# Minibinder changes against a polymerase/histidinol phosphatase N-terminal domain

The target is a polymerase/histidinol phosphatase N-terminal domain-containing protein from a Chloroflexota bacterium.

Target sequence: MKIDLHIHTKTGSDGNLSIEEVFKEAKRRNIDLMSITDHDSIDCQEKAILLAKEYGITYIPGVELNVTFQYPGSQPISLDFLGYQYDIGNPALKNKLQLIRERLLIDLPKQSEPRIRC

Starting binder sequence: SKSFDIELRLENNVLIVDLISEDGQRSREEISGAEPGDRLEAELSFNERDQAIFDVEGKRLVVQLN

Predicted starting complex, target first:
């Protein structure tokens, strides 16, 4: 089973490939499970869900969310967190497109060693 | 493009959470008992009225996007 859960697109954020080019490459590489996690955007997700069905690839809608965090008396820092839709209990196909919900785990920095991502 | 910002500030075990629209609308919630290194459960969604919804530790923040 080949998995890629951290993909950026040109359309949604800072990736090099359009959404369709991402799916062509995933098919060429025999990816079984994938997620597009564009920065602060779910704009690509409706098209990505449809393309995943066309390509026969299991797809999880995702996002990479930027958060500004600050301790008192310190400079603000920028942190990125990955989020994914856990949509096992939503069987209706059309309703999934209107119920995209991205679940995230946000790790608050320790005061001496902030972590930027997973 | 980015249509909202999320700001977190931890002060005296209270996490102050702001969801801010591009036009400056601000929604704020507070989570007591937060500590450095805590892992929070959150959810980001968008509804049919173009509102961004950020749920974090049982608190809901909502801003209108344009």
């Amino acid at each position: 089973m080949k998995i890629d859960l951290h993909i950026h697109t040109k359309t949604g954020s800072d990736g090099n490939l359009s959404i369709e080019e991402v799916f062509k490459e995933a098919k060429r590489r025999n990816i079984d499970l994938m997620s597009i996690t564009d920065h602060d955007s779910i704009d690509c997700q409706e098209k990505a869900i449809l393309l995943a069905k066309e390509y026969g690839i299991t797809y999880i809608p995702g996002v990479e969310l930027n958060v500004t965090f600050q301790y008192p008396g310190s400079q603000p820092i920028s942190l990125d967190f990955l989020g994914y839709q856990y949509d096992i209990g939503n069987p209706a196909l059309k309703n999934k497109l209107q119920l995209i919900r991205e679940r995230l785990l946000i790790d608050l920095p320790k005061q001496s060693e902030p972590r930027i991502r997973c | 493009s980015k249509s909202f910002d999320i700001e977190l500030r931890l002060e005296n075990n209270v996490l102050i959470v702001d969801l801010i629209s591009e036009d400056g609308q601000r929604s704020r919630e507070e989570i007591s008992g937060a500590e450095p290194g805590d892992r929070l459960e959150a959810e980001l969604s968008f509804n049919e009225r173009d509102q961004a919804i950020f749920d974090v530790e049982g608190k809901r923040l909502v801003v209108q996007l344009n």

All structures and binding changes described here are computational predictions, not measurements.

## E11H + A42S

With E11H + A42S, the binder is predicted to bind far more weakly than the incumbent, here the starting design. Binder E11 originally rests against target P72, while A42 makes a backbone hydrogen bond to target L104 and touches I106. The new design has no reliable placement. A hydroxyl may suit that nonpolar spot poorly, but the two changes cannot be separated.

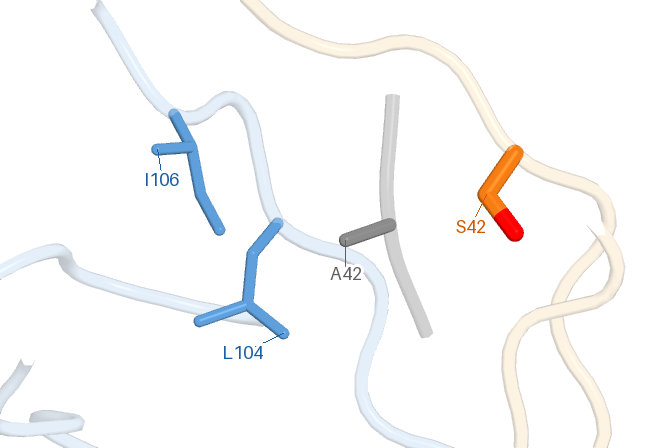
A42S overlaid on the earlier pose near target L104 and I106, with the old side chain gray, the new one orange and target residues blue. Each close-up shows one of several predicted models, with close polar atoms joined by dashes; only those that persist from model to model count as bonds in the text.

## E11K + G37N + L44I

Introducing E11K + G37N + L44I is expected to lower binding sharply. The binding mode becomes uncertain. In the incumbent, E11 meets target P72, and the backbones of G37 and L44 pair with target L108/P109 and E102, respectively. Replacing glycine or adding a β-branch could strain this pairing, though no single change is isolated.

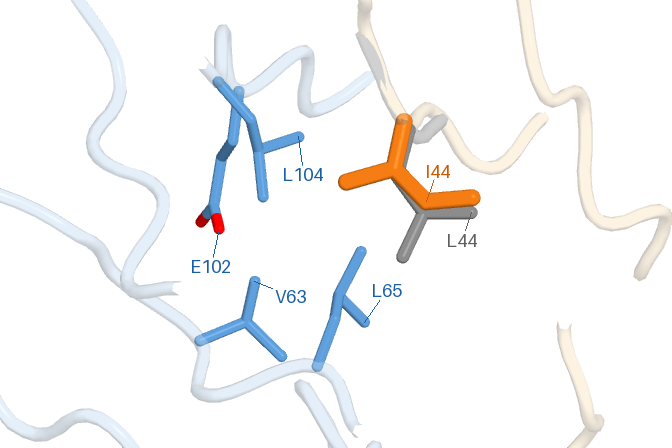
L44I beside target V63, L65, E102 and L104.

## E7D + P36S

For predicted binding, E7D + P36S is highly detrimental. Binder E7 only grazes target T68, whereas the loop residue P36 lies against target Y71, K110 and Q111. Losing proline's rigid ring is a plausible, unproven reason why the design cannot be placed with confidence.

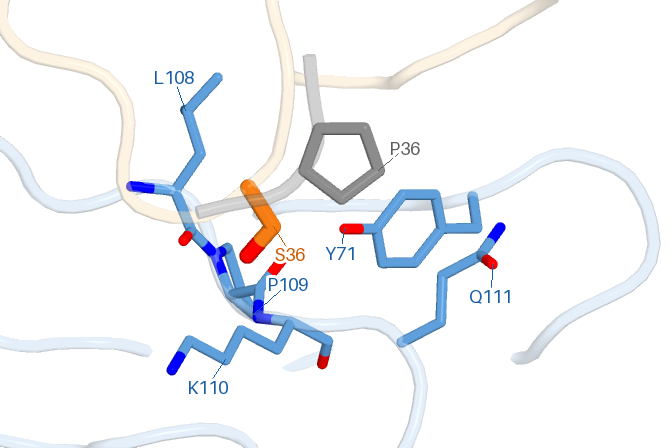
P36S overlaid on the earlier pose near target Y71, L108, P109, K110 and Q111.

## A42L

A42L is modeled next, and it appears to impair binding severely. No dependable complex emerges. Leucine is nonpolar like alanine, so the likely problem is size: the binder's backbone bond to target L104 may leave little room for a side chain beside I106.

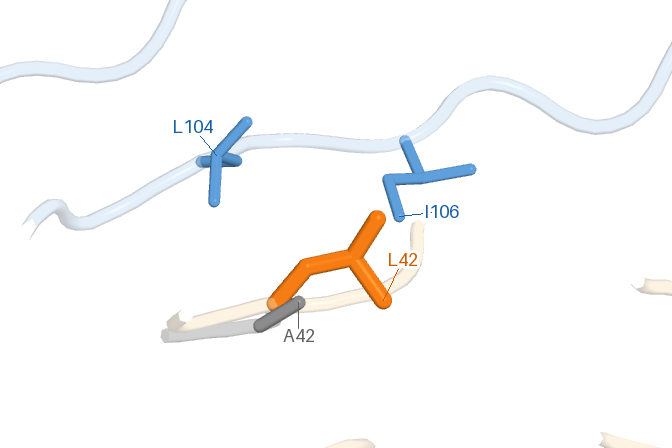
A42L overlaid on the earlier pose near target L104 and I106.

## D38W

The D38W binder is predicted to bind much more weakly than the incumbent. Its position on the target is unresolved. Binder D38 contributes only a backbone hydrogen bond to target L108, which tryptophan could also make, so the contacts do not explain the loss.

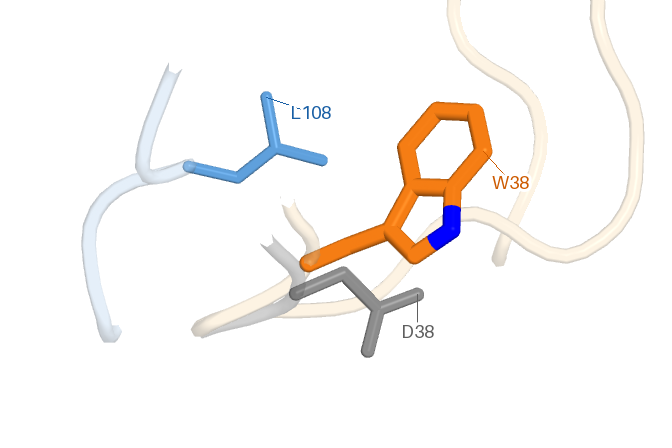
D38W overlaid on the earlier pose near target L108.

## K2L + D38T

Introducing K2L + D38T should greatly reduce binding, according to the model. No credible pose remains. Leucine cannot reproduce the salt bridge from binder K2 to target D40, and threonine alters a residue whose backbone pairs with target L108. Either could be responsible.

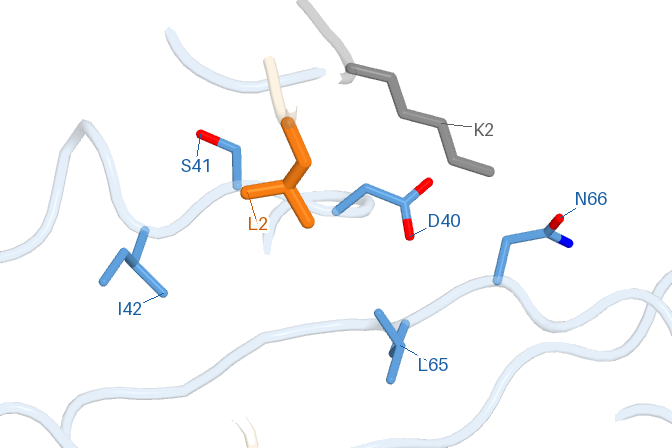
K2L overlaid on the earlier pose near target D40, S41, I42, L65 and N66.

## R9F

As far as predicted binding goes, R9F is beneficial. Arginine, on the binder's first strand, only brushes target Q70, whereas phenylalanine lies against both Q70 and P72. A flat aromatic ring probably covers this surface better than a flexible, charged chain. This design becomes the incumbent.

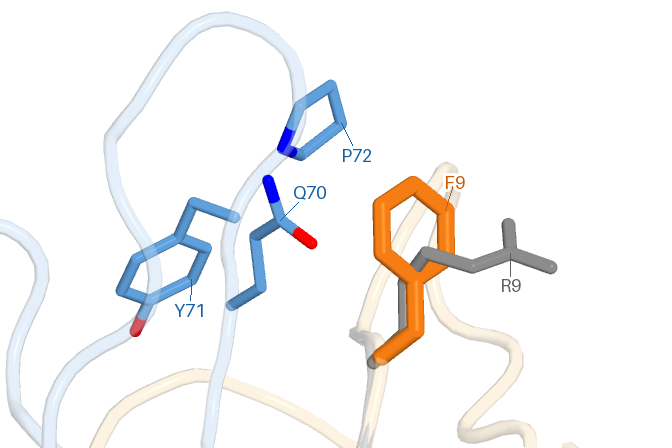
R9F beside target Q70, Y71 and P72.

## F9E + R39K + L40R

When modeled, F9E + R39K + L40R appears to weaken binding drastically. The complex is no longer well defined. The changes remove the ring at binder position 9, shorten R39 where it lies over target L105, and put a charge where L40 meets target L108. Lost nonpolar contact is a likely cause, but the shares are unknown.

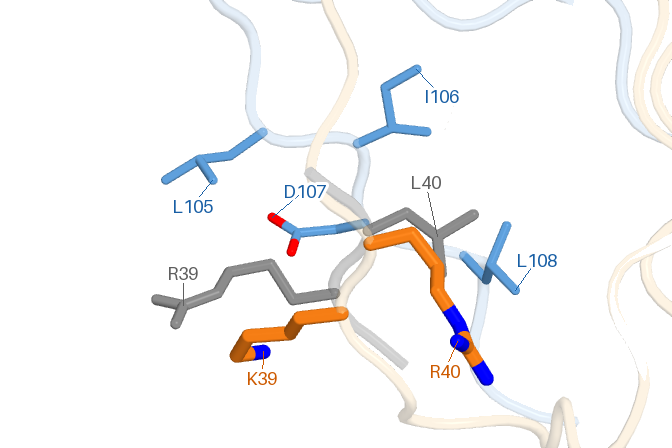
L40R and R39K overlaid on the earlier pose near target L105, I106, D107 and L108.

## E43S

With E43S, the binder is predicted to bind about as strongly as the incumbent. Serine keeps glutamate's contact with target R101 and adds a hydrogen bond to it, while binder D55 gains a salt bridge to the same arginine. An acid at position 43 thus seems dispensable. The change is not kept.

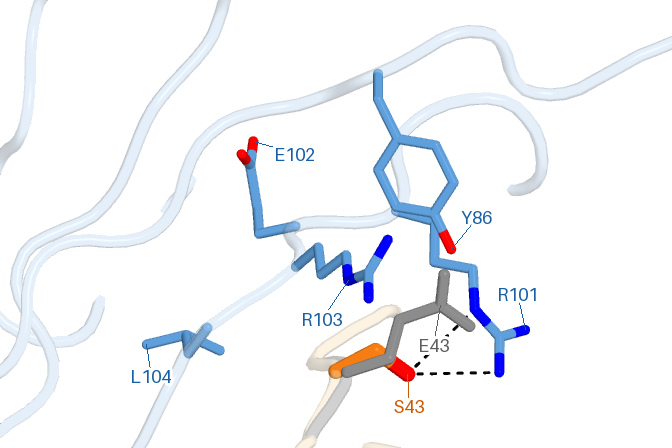
E43S beside target Y86, R101, E102, R103 and L104.

## S3R + A34V + E43W

Introducing S3R + A34V + E43W is expected to raise binding. Binder position 3 still has no stable target contact, and position 34 still only skims target L108. W43, however, extends glutamate's contact with target R101 to E102 and R103. Binder F4 and E41 also gain contacts, while L15 loses target L108.

An indole ring suits arginine side chains and may account for the gain, although it is not tested alone. All three changes pass into the new incumbent.

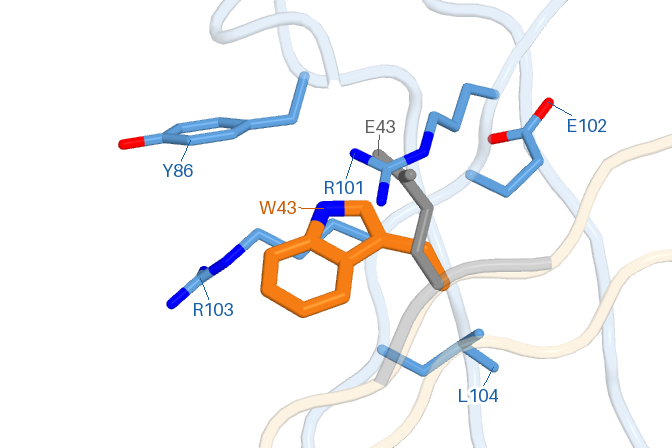
E43W beside target Y86, R101, E102, R103 and L104.

## R60Y

In terms of predicted binding, R60Y is roughly neutral. Binder R60, on the sixth strand, places a positive charge near target R101. Tyrosine removes that charge but makes only marginal contact, suggesting that the repulsion costs little. The incumbent keeps R60.

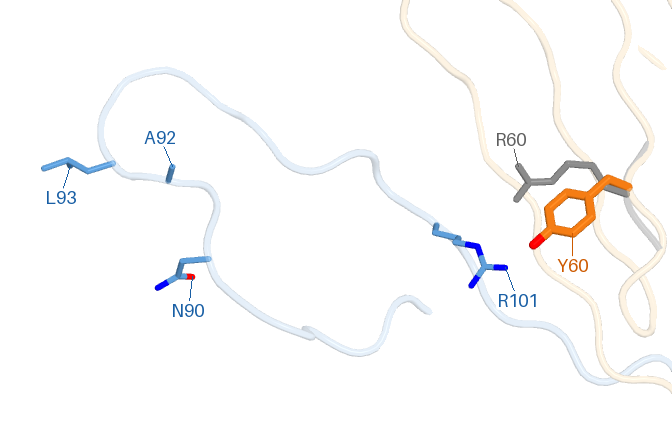
R60Y beside target N90, A92, L93 and R101.

## F46W

The modeled change here is F46W, and it appears to impair binding. Both rings contact target I42. Binder L44 gains contact with target L65, but F4 loses target D40, so the larger ring may disturb the neighboring packing. F46 stays.

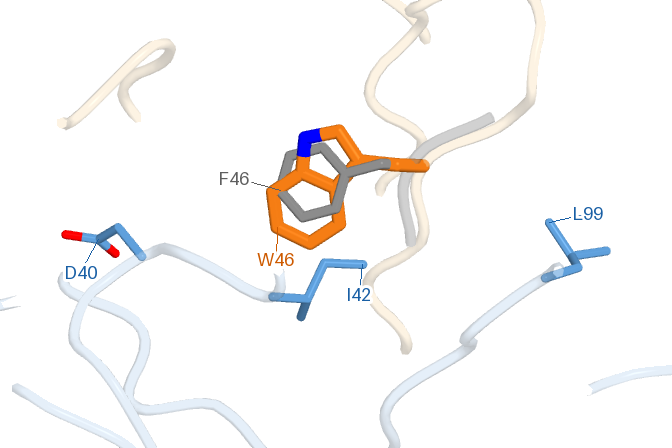
F46W beside target D40, I42 and L99.

## D5S + D55E

The D5S + D55E binder is predicted to bind more strongly than the incumbent. Neither residue at binder position 5 holds a steady target contact. On the fifth strand, E55 preserves aspartate's salt bridge to target R101, and binder R60 is no longer close to that arginine. The longer acid may reach R101 more comfortably, but the contacts do not settle which change helps. Both are carried forward.

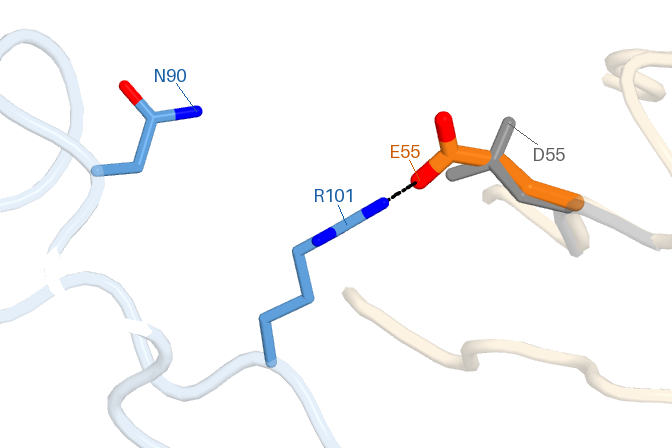
D55E beside target N90 and R101.

## L8K

Introducing L8K is expected to cut binding steeply. The model finds no convincing complex. Binder L8 sits against target V67 and F69 while its backbone bonds to T68 and Q70. Lysine would probably bury an unpaired charge in the middle of this strand pairing.

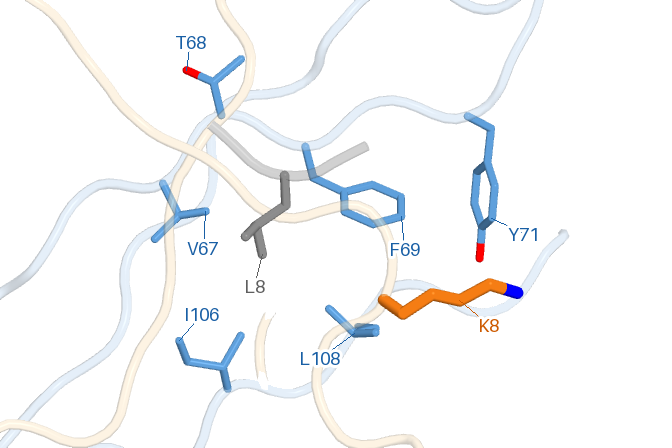
L8K overlaid on the earlier pose near target V67, T68, F69, Y71, I106 and L108.

## L40D + L44Q

As far as the predictions go, L40D + L44Q is very detrimental to binding. The design lacks a trustworthy pose. Binder L40 and L44 cover target L108 and V63, with backbone bonds to I106 and E102. Polar replacements presumably fit these hydrophobic sites badly, though neither is tested separately.

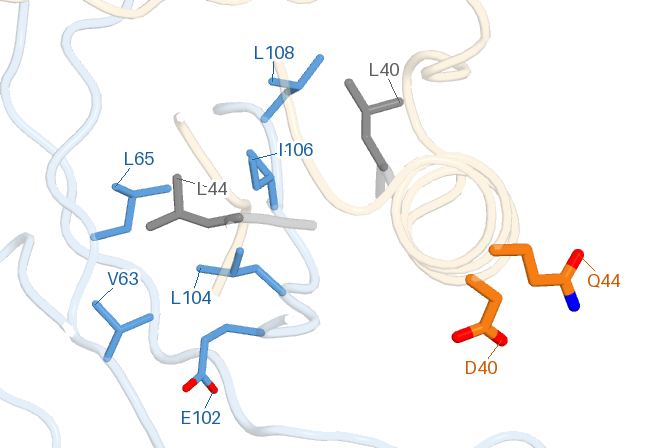
L44Q and L40D overlaid on the earlier pose near target V63, L65, E102, L104, I106 and L108.

## D38F + R39M + A42Y

Modeling D38F + R39M + A42Y indicates strongly impaired binding. F38 keeps the backbone bond to target L108, and M39 still touches target L105 but loses arginine's salt bridge to D107. Y42 adds side-chain contacts with target F81 and L104 and a hydrogen bond to the L82 backbone.

The binder shifts, however, and its G37 loses the backbone bond to target P109. This fits crowding at position 42, although the other changes may contribute.

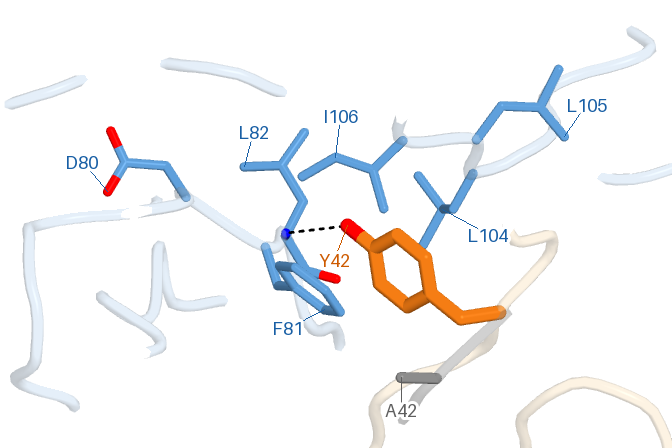
A42Y beside target D80, F81, L82, L104, L105 and I106.

## A42K

With A42K, the binder is predicted to bind far more weakly than the incumbent. No reliable pose is found. Lysine brings both length and charge to the spot where alanine meets target I106, again suggesting a tight, nonpolar site.

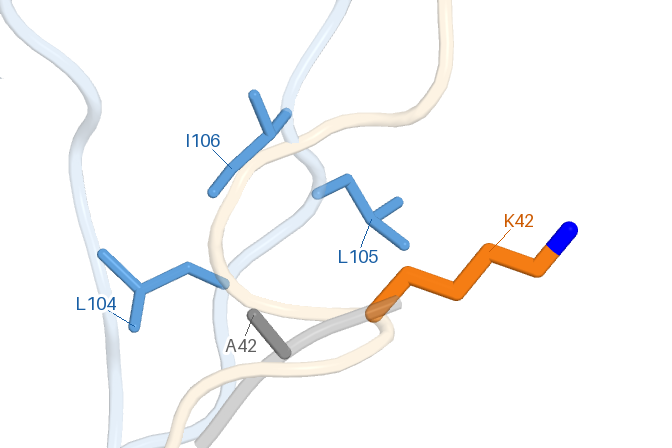
A42K overlaid on the earlier pose near target L104, L105 and I106.

## K2Y + E55Q

Introducing K2Y + E55Q is expected to lower binding substantially. Binder K2 forms a salt bridge with target D40 and a hydrogen bond with N66, whereas tyrosine barely reaches D40. Q55 reduces the salt bridge with target R101 to a hydrogen bond, and binder F54 loses target L65. The lost charge pairs probably matter, but their effects are not separated.

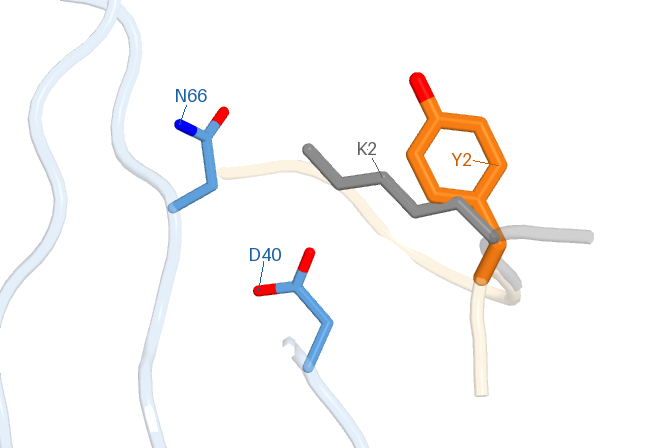
K2Y beside target D40 and N66.

## The final design

The best design carries S3R + D5S + R9F + A34V + E43W + D55E. It has a confidently modeled interface and is predicted to bind far better than the starting design.

Final binder sequence: SKRFSIELFLENNVLIVDLISEDGQRSREEISGVEPGDRLEAWLSFNERDQAIFEVEGKRLVVQLN

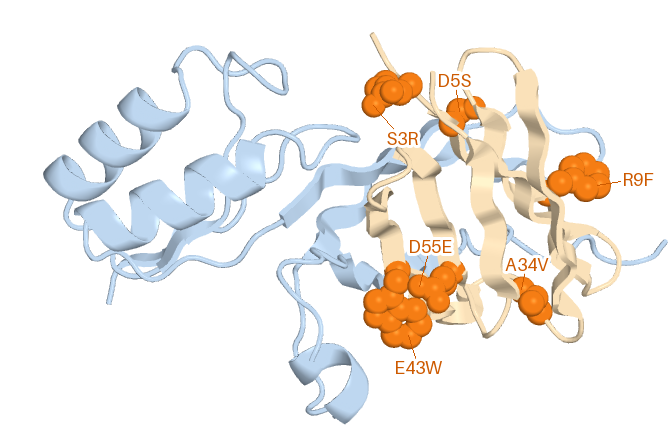
The final complex, with the target pale blue, the binder pale orange and side chains that differ from the start shown as orange spheres.

## What the predictions favor

The predictions favor backbone pairing along two target strands: binder I6, L8 and L10 with target T68 and Q70, and binder residues 37–44 with target E102–P109. Nonpolar side chains fill the interface, with binder F4, I6, L8, L10, L40, L44 and F54 covering target V63, L65, V67, F69, I106 and L108. Alanine is preferred at binder position 42, and phenylalanine over tryptophan at 46.

At the edges, an aromatic ring is favored at binder position 9, against target Q70 and P72, and possibly at 43, against R101 and R103. The best design also pairs binder K2, R39, E41 and E55 with target D40, D107, R103 and R101, respectively.

The predictions argue against charge at binder position 8 and bulk at 42. Every design that replaces D38 also fares poorly, for unclear reasons. Evidence from combined changes alone suggests avoiding polar residues at 40 and 44, replacement of P36 or G37, and loss of the salt bridges.